The target is a DUF86 domain-containing protein from Sulfuricurvum sp.: MSKRGELLFLQDILDSTEAIFEFTNGLSVDEFSANRLVYSATIREFEIIGEATIHLSDETLSKYDQIVWRDLKDFRNILIHEYFGVDSQIVYNTIKNDLPLLKNVVQKMIEDYS

The starting binder is an antibody Fv, numbered sequentially along each chain: VH: QVQLQESGPGLVKPSETLSLTCTVSGGSVSSRGIELGWIRQPPGKGLEWIGSINYKEITLYNPSLKSRVTISVDTSKNQFSLKMNSMTAADTAVYYCARGEIIKYETSPGSKAQPLVYWGQGTLVTVSS VL: QSALTQPPSVSGAPGQRVAISCTGSSAKTLFDLYTHWYQQLPRTAPKLLIYGNSNRPSGVPDRFSGSQSGTSASLVITGLQPEDEADYFCQSLRISGIRLVFGTGTKVTVL

Predicted complex (target, then binder):
């Protein structure tokens, strides 16, 4: 688990987070929930975020405890294993309420590596 | 119509293993998008999720019980089972099997919920010497 | 433990409104839990009453309604009827650790 390798995974998280903001820009919760293309693309980006998070060391993640990193990993597992179903309103609320913090933290993590 | 029925012993001695089986009729235990679960309820108390197994046979367990619990599926008999080791008096409860199914929202076609739609009638398991 | 907290009991006269809260812990999470509700009549198995915070399955009267805000959910029964006397449980999916969590249960008594 190299420092250079972790930087690439952090960039993957940032890129996917920005993609989600682009896909959902200007949508209400009802519009998001009804748009299968946007919803499916957003879910795929969360899978990428969770996968990238798996490759970050506990040492790295522990320095940035503003983010519940386990939730990103566990959500990816739910999506991959098709477990319990996924409510689009929960996804939308996460995008609006929590994803901006993830973006800011990952940007700082990338800066701290440089 | 999907129906679930628990079967197994009603009395278990302390330290022994509980074995319960849930027989499913009117629906397959391997249908895409289903969740099969075990829930217990001590007399006069609330519901406690024991664990689940999905149609891909991936299991999840309540962390407080995980060391003692195994859930499995027998697709040829259309059944799923609970094995719980090292039973104590605190494990005396009604044991339910339940089946979660995907419900798609009519107004939000991308959204899904998987509540426990079908429940067995429950079987009382008493742990007593 | 991460049980969802409900009042142990609520009561009301026929025709009145009762509300049952279901409150999760304040632990940090990226995904808010949504809530299902189950009705358990005496000596019977639980029955699905509300799913996905606010949706009623076919056959559930519209006097039952649900809502969720933050870490708290609510079940409201309007026009309370004698047959509504039962135990009510909320249930959420906790994404952290991937587990189902039930509420502590609420007995509704019709006076």
């Amino acid at each position: 688990m190299s420092k250079r390798g972790e930087l690439l995974f952090l960039q993957d998280i940032l890129d996917s987070t920005e993609a989600i903001f682009e896909f959902t820009n200007g949508l209400s919760v009802d519009e998001f929930s009804a748009n299968r293309l946007v919803y499916s693309a957003t879910i795929r980006e969360f899978e990428i975020i969770g996968e990238a998070t798996i490759h970050l060391s506990d040492e790295t993640l522990s320095k940035y405890d503003q983010i519940v990193w386990r939730d990103l990993k566990d959500f990816r597992n739910i999506l991959i294993h098709e477990y319990f179903g996924v409510d689009s309103q929960i996804v939308y609320n996460t995008i609006k309420n929590d994803l901006p913090l993830l973006k800011n933290v990952v940007q700082k993590m990338i800066e701290d590596y440089s | 119509q999907v129906q679930l029925q628990e079967s197994g012993p009603g009395l278990v001695k302390p330290s022994e293993t509980l074995s319960l089986t849930c027989t499913v009729s009117g629906g397959s235990v391997s249908s895409r998008g289903i969740e099969l679960g075990w829930i217990r309820q001590p007399p006069g108390k609330g519901l406690e999720w024991i664990g689940s197994i999905n149609y891909k046979e991936i299991t999840l367990y309540n962390p407080s019980l995980k060391s003692r619990v195994t859930i499995s599926v027998d697709t040829s008999k259309n059944q799923f089972s609970l094995k719980m080791n090292s039973m104590t008096a605190a494990d005396t409860a009604v044991y339910y099997c339940a089946r979660g199914e995907i419900i798609k929202y009519e107004t939000s076609p991308g959204s899904k919920a998987q509540p426990l739609v079908y429940w067995g009638q429950g079987t009382l398991v008493t742990v007593s010497s | 433990q991460s049980a969802l907290t409900q009042p142990p009991s609520v009561s009301g006269a026929p025709g009145q409104r009762v509300a049952i809260s279901c409150t999760g812990s304040s632990a940090k999470t990226l995904f808010d839990l949504y809530t299902h509700w189950y009705q358990q009549l005496p000596r019977t198995a639980p029955k699905l009453l509300i799913y996905g915070n606010s949706n009623r399955p076919s056959g559930v009267p519209d006097r039952f309604s649900g809502s969720q805000s933050g870490t708290s959910a609510s079940l409201v029964i309007t026009g309370l009827q004698p047959e509504d006397e039962a135990d009510y449980f909320c249930q959420s999916l906790r994404i952290s650790g991937i587990r189902l969590v039930f509420g502590t249960g609420t007995k509704v008594t019709v006076l």

The site spans helices and a loop on the target. The light chain lies mainly against the helical target residues D71, D74, F75, I78, I90 and T94, while the heavy chain meets the target's H81 and the loop from E82 to D87. Nothing here is measured; every structure and outcome is a prediction. Each trial makes one substitution in the parent, the best design so far.

## Trial 1: light-chain F31

Should light-chain F31W be considered a downgrade from the parent? Yes, it is predicted to be one. In CDR-L1, F31 rests against target F46, D71, F75, I90 and T94, whereas tryptophan keeps no stable contact. Its larger ring system probably does not fit this mostly hydrophobic patch.

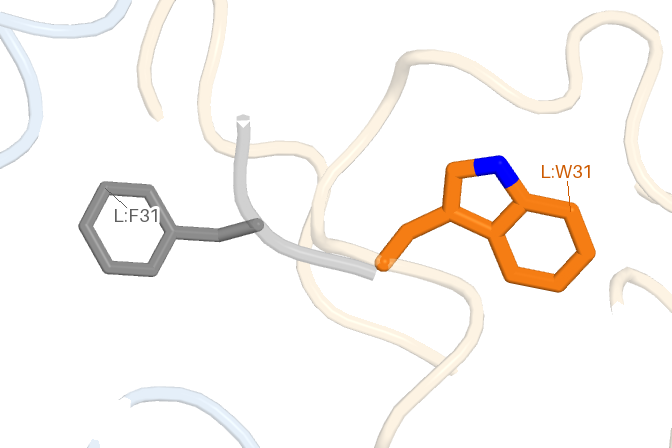
Light-chain F31W, with the old binder overlaid on the new pose, the old side chain gray and the new orange; target residues, blue in the close-ups, are too distant to appear. These views use one predicted model apiece and draw its polar contacts as dashes; a bond that most other predictions lack is treated as absent in the text.

## Trial 2: heavy-chain S108

What is the verdict on heavy-chain S108E? Strongly detrimental, by prediction. The small CDR-H3 serine sits against target S33, and with glutamate the complex cannot be modelled confidently. Extra length or charge may be responsible, but no reliable contacts are available to tell.

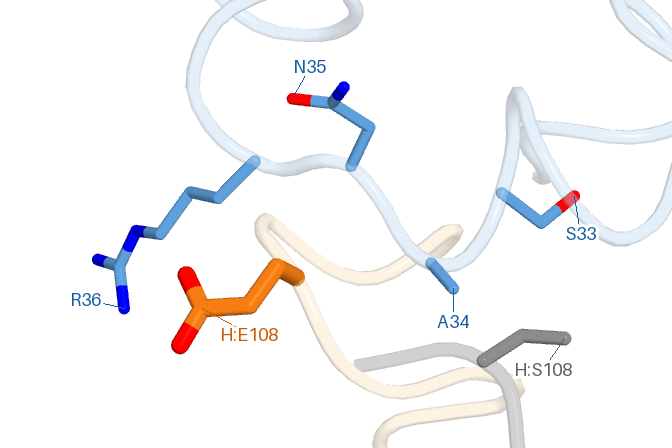
Heavy-chain S108E overlaid on the parent's pose, beside target S33, A34, N35 and R36.

## Trial 3: heavy-chain R32

How does heavy-chain R32D affect the thermodynamic favourability of binding? It is predicted to go down. R32 in CDR-H1 forms a salt bridge with target E82. Aspartate holds no lasting contact, and the binder sits differently. Reversing the charge plausibly turns attraction into repulsion.

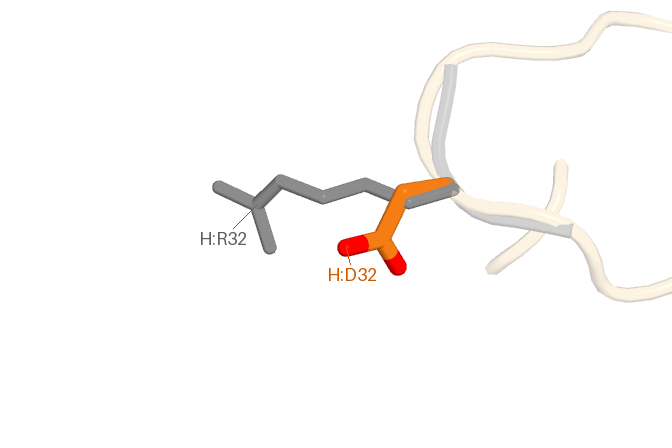
Heavy-chain R32D, with the old binder overlaid on the new pose and no target residue near enough to draw.

## Trial 4: light-chain S96

What does light-chain S96D do to binding? It is expected to impair it severely. S96 in CDR-L3 hydrogen-bonds to target D71, and the variant finds no dependable pose. A likely cause is that a hydroxyl donor becomes a negative charge beside target D71 and D74.

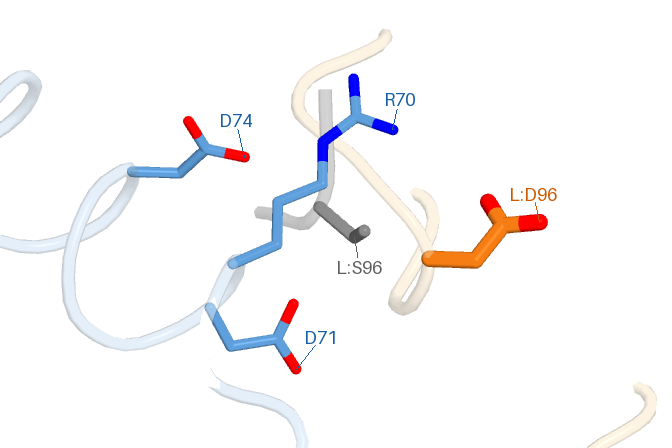
Light-chain S96D overlaid on the parent's pose, beside target R70, D71 and D74.

## Trial 5: heavy-chain L60

Does heavy-chain L60F leave affinity intact? No, predicted affinity drops sharply. L60 in CDR-H2 lies against target Y83 and F84, but with phenylalanine the binder's placement becomes uncertain. Although aromatic rings often pair well, there may be too little room for another here.

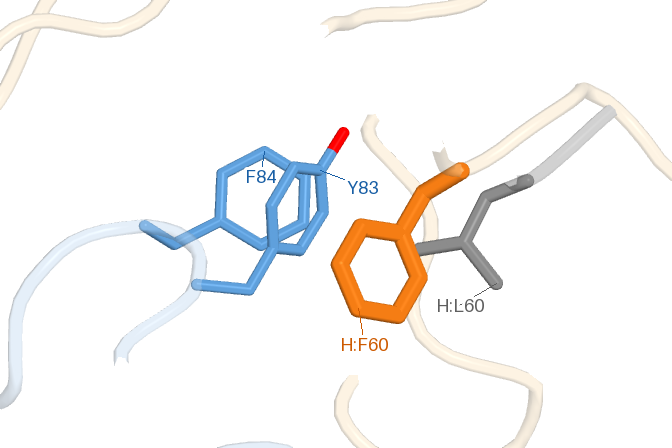
Heavy-chain L60F with target Y83 and F84.

## Trial 6: heavy-chain Y55

Is heavy-chain Y55H a step down from the parent? Yes, in the model it is. Y55 in CDR-H2 both leans on target E82 and hydrogen-bonds to it. Histidine keeps no consistent contact, and the pose changes, perhaps because the shorter side chain cannot reach as the tyrosine hydroxyl does.

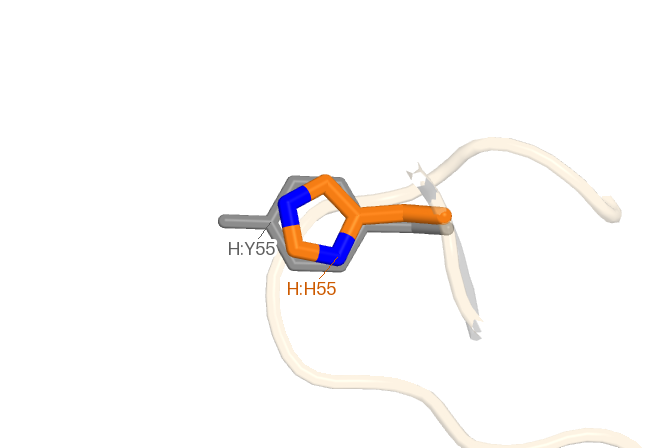
Heavy-chain Y55H, with the old binder overlaid on the new pose and no target residue within drawing range.

## Trial 7: heavy-chain E35

What is the verdict on heavy-chain E35Y? It is predicted to be beneficial, and the variant becomes the parent. E35 in CDR-H1 touches target F84, while tyrosine meets both Y83 and F84. Heavy-chain S52 and the backbones of I53 and N54 also gain hydrogen bonds to target Y83, although light-chain F31 loses target I90 and light-chain I98 loses target Y83. An aromatic ring probably suits these two target rings better than a carboxylate, which is costly to bury.

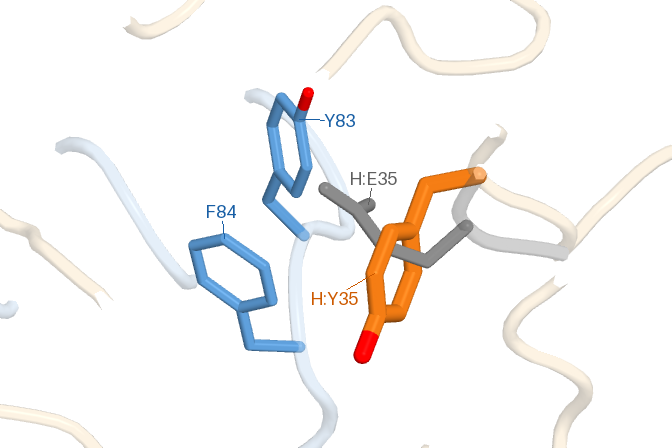
Heavy-chain E35Y with target Y83 and F84.

## Trial 8: light-chain D32

How does light-chain D32N change the favourability of binding? It is computed to stay about the same, so the parent is kept. D32 in CDR-L1 only grazes target I90, N93 and T94, and asparagine only grazes I90. Elsewhere, heavy-chain S111 trades packing against target S88 for a hydrogen bond. So peripheral a charge seems to matter little.

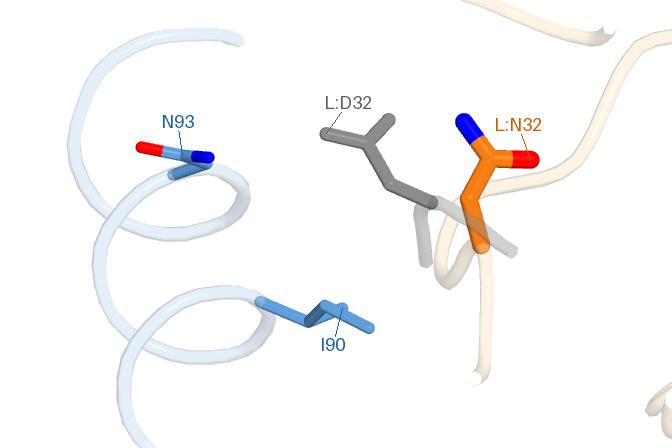
Light-chain D32N with target I90 and N93.

## Trial 9: light-chain L30

What does light-chain L30V do to binding? It is predicted to weaken it. L30 in CDR-L1 nestles against target V68, D71 and L72, and its backbone hydrogen-bonds to target D71 and T94. Valine contacts only target D98, and neighbouring light-chain T29 loses its hydrogen bond to target D71. The shorter, β-branched side chain probably fails to seat the loop in the same way.

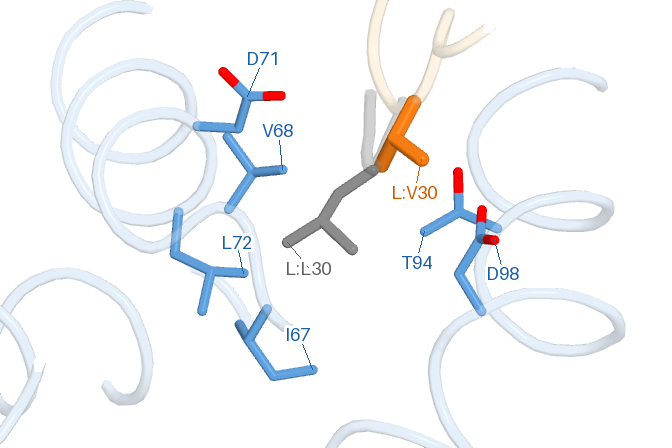
Light-chain L30V with target I67, V68, D71, L72, T94 and D98.

## Trial 10: light-chain I95

Does affinity survive light-chain I95R? No, it is expected to fall steeply. I95 in CDR-L3 covers target D71, D74 and F75. Arginine retains only D71 and forms no salt bridge, while light-chain L30 loses target V68. Despite the nearby acids, this spot appears to need a compact hydrophobic group against target F75.

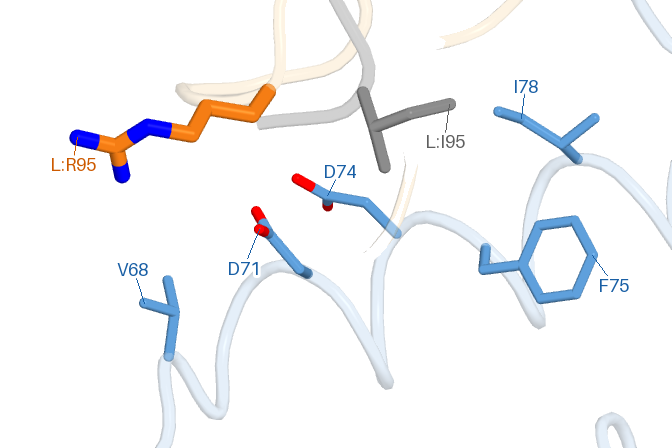
Light-chain I95R with target V68, D71, D74, F75 and I78.

## Trial 11: light-chain F31

Does light-chain F31N count as a downgrade? Yes, a predicted downgrade. The parent's phenylalanine touches target F46, D71, F75 and T94, and asparagine holds none of them steadily. Light-chain L30 picks up target F75 and T94 but gives up V68 and its backbone hydrogen bond to D71. Together with F31W, this suggests that the patch needs both hydrophobicity and the right size.

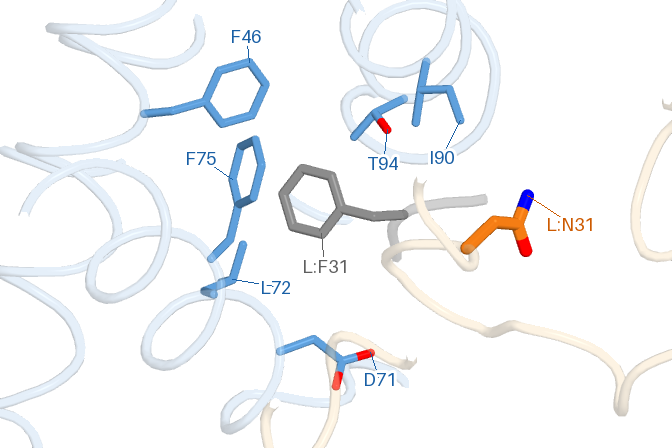
Light-chain F31N with target F46, D71, L72, F75, I90 and T94.

## Trial 12: light-chain I98

What is the verdict on light-chain I98F? Highly detrimental, according to the prediction. I98 in CDR-L3 contacts target D74, I78 and F84. Phenylalanine keeps the first two but exchanges F84 for N77. Light-chain I95 also loses target D71, and heavy-chain S108 loses target S33 and S88, though light-chain F31 regains target I90. The rigid ring may fit poorly between helix and loop, unsettling the wider interface.

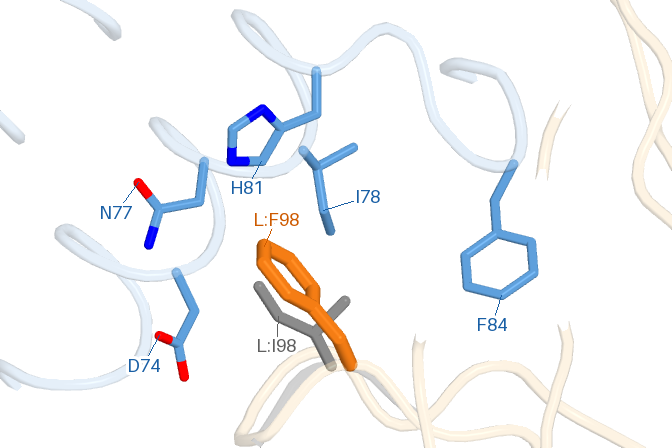
Light-chain I98F with target D74, N77, I78, H81 and F84.

## Trial 13: heavy-chain P109

How is the favourability of binding affected by heavy-chain P109S? It is essentially unaffected in the model, and the parent stays. P109 in CDR-H3 rests on target A34 and R36. Serine instead hydrogen-bonds to the backbone of target S33 through both its hydroxyl and its own backbone. The new bonds may roughly offset the lost packing.

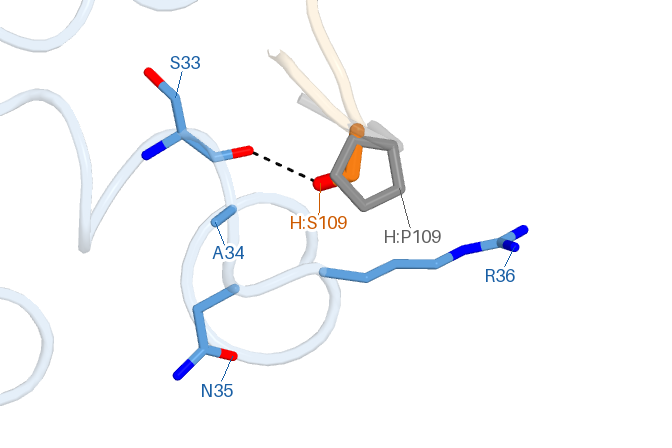
Heavy-chain P109S with target S33, A34, N35 and R36.

## Trial 14: light-chain D32

What does light-chain D32S do to binding? Predicted binding is about unchanged, and the substitution is not carried forward. Aspartate brushes target I90, N93 and T94, and serine brushes the first two. Light-chain S96 loses its hydrogen bond to target D71 at no evident cost. As with D32N, the position seems tolerant of small polar residues.

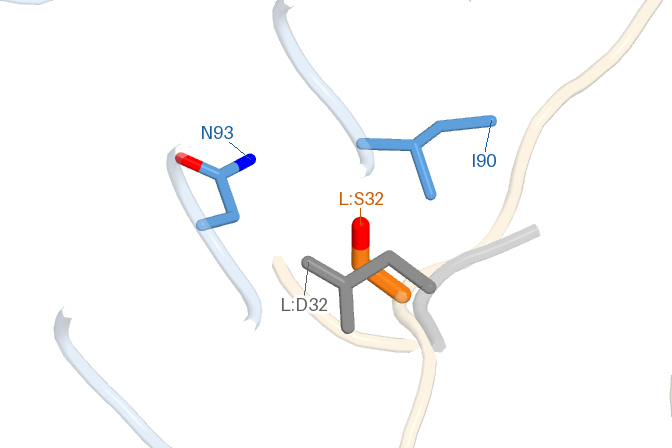
Light-chain D32S with target I90 and N93.

## Trial 15: heavy-chain L60

Is affinity preserved with heavy-chain L60K? No, a large drop is predicted. Leucine's contact with target Y83 and F84 gives way to a complex with no trustworthy arrangement. A long, charged side chain is presumably hard to accommodate against these rings.

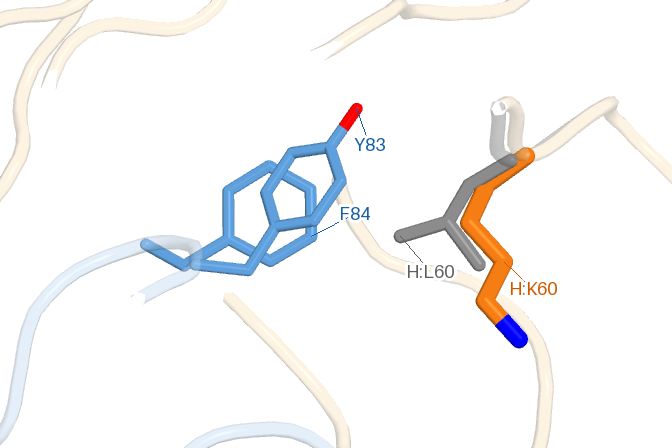
Heavy-chain L60K overlaid on the parent's pose, beside target Y83 and F84.

## Trial 16: heavy-chain L60

Should heavy-chain L60V be considered a downgrade? No, it is a predicted upgrade and is carried forward. Valine touches target Y83 and F84 just as leucine does. Light-chain F31 regains target I90, while heavy-chain S52 loses its hydrogen bond to target Y83, and heavy-chain S108 and S111 lose contacts with target S88. These changes alone do not explain the gain. Given L60F and L60K, a small hydrophobic residue may simply fit most comfortably.

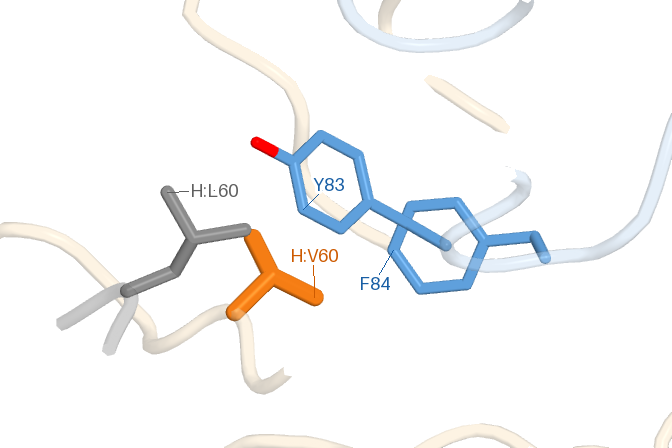
Heavy-chain L60V with target Y83 and F84.

## The resulting design

The best design carries heavy-chain E35Y+L60V: VH: QVQLQESGPGLVKPSETLSLTCTVSGGSVSSRGIYLGWIRQPPGKGLEWIGSINYKEITVYNPSLKSRVTISVDTSKNQFSLKMNSMTAADTAVYYCARGEIIKYETSPGSKAQPLVYWGQGTLVTVSS VL: QSALTQPPSVSGAPGQRVAISCTGSSAKTLFDLYTHWYQQLPRTAPKLLIYGNSNRPSGVPDRFSGSQSGTSASLVITGLQPEDEADYFCQSLRISGIRLVFGTGTKVTVL

It is predicted to be far better than the start, with moderate confidence in the modelled interface.

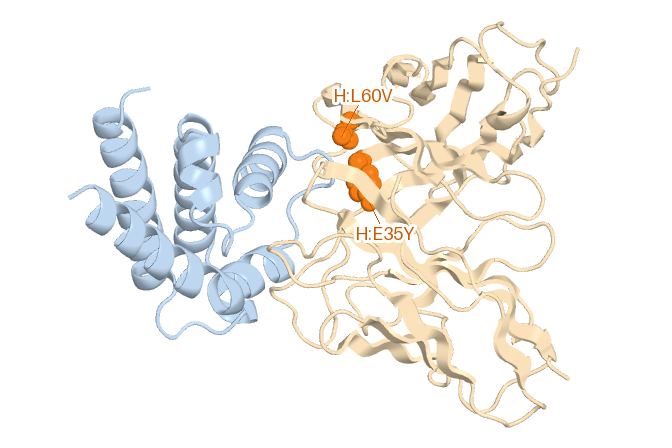
The final complex, with the target pale blue, the binder pale orange and the side chains that differ from the start as orange spheres.

## What this target wants

Around target Y83 and F84, the predictions favor tyrosine at heavy-chain 35 and a small hydrophobic residue at heavy-chain 60, where valine outperforms leucine. Along the target helices, they favor keeping light-chain L30, F31, I95 and I98, whose hydrophobic side chains cover target L72, F75 and I78. Shape appears to matter there, since even hydrophobic replacements at light-chain 30, 31 and 98 fare worse.

Near the target's acids, the predictions favor donors and positive charge in specific places: heavy-chain Y55 and R32 for target E82, and light-chain S96 over aspartate beside target D71. In the final model, the salt bridge to target E82 comes from heavy-chain K56. Light-chain 32 and heavy-chain 109 accept the small polar substitutions tried, without gain.

The predictions argue against acids at heavy-chain 32 and 108 or light-chain 96, long cations at heavy-chain 60 or light-chain 95, and bulkier rings at heavy-chain 60 or light-chain 31 and 98.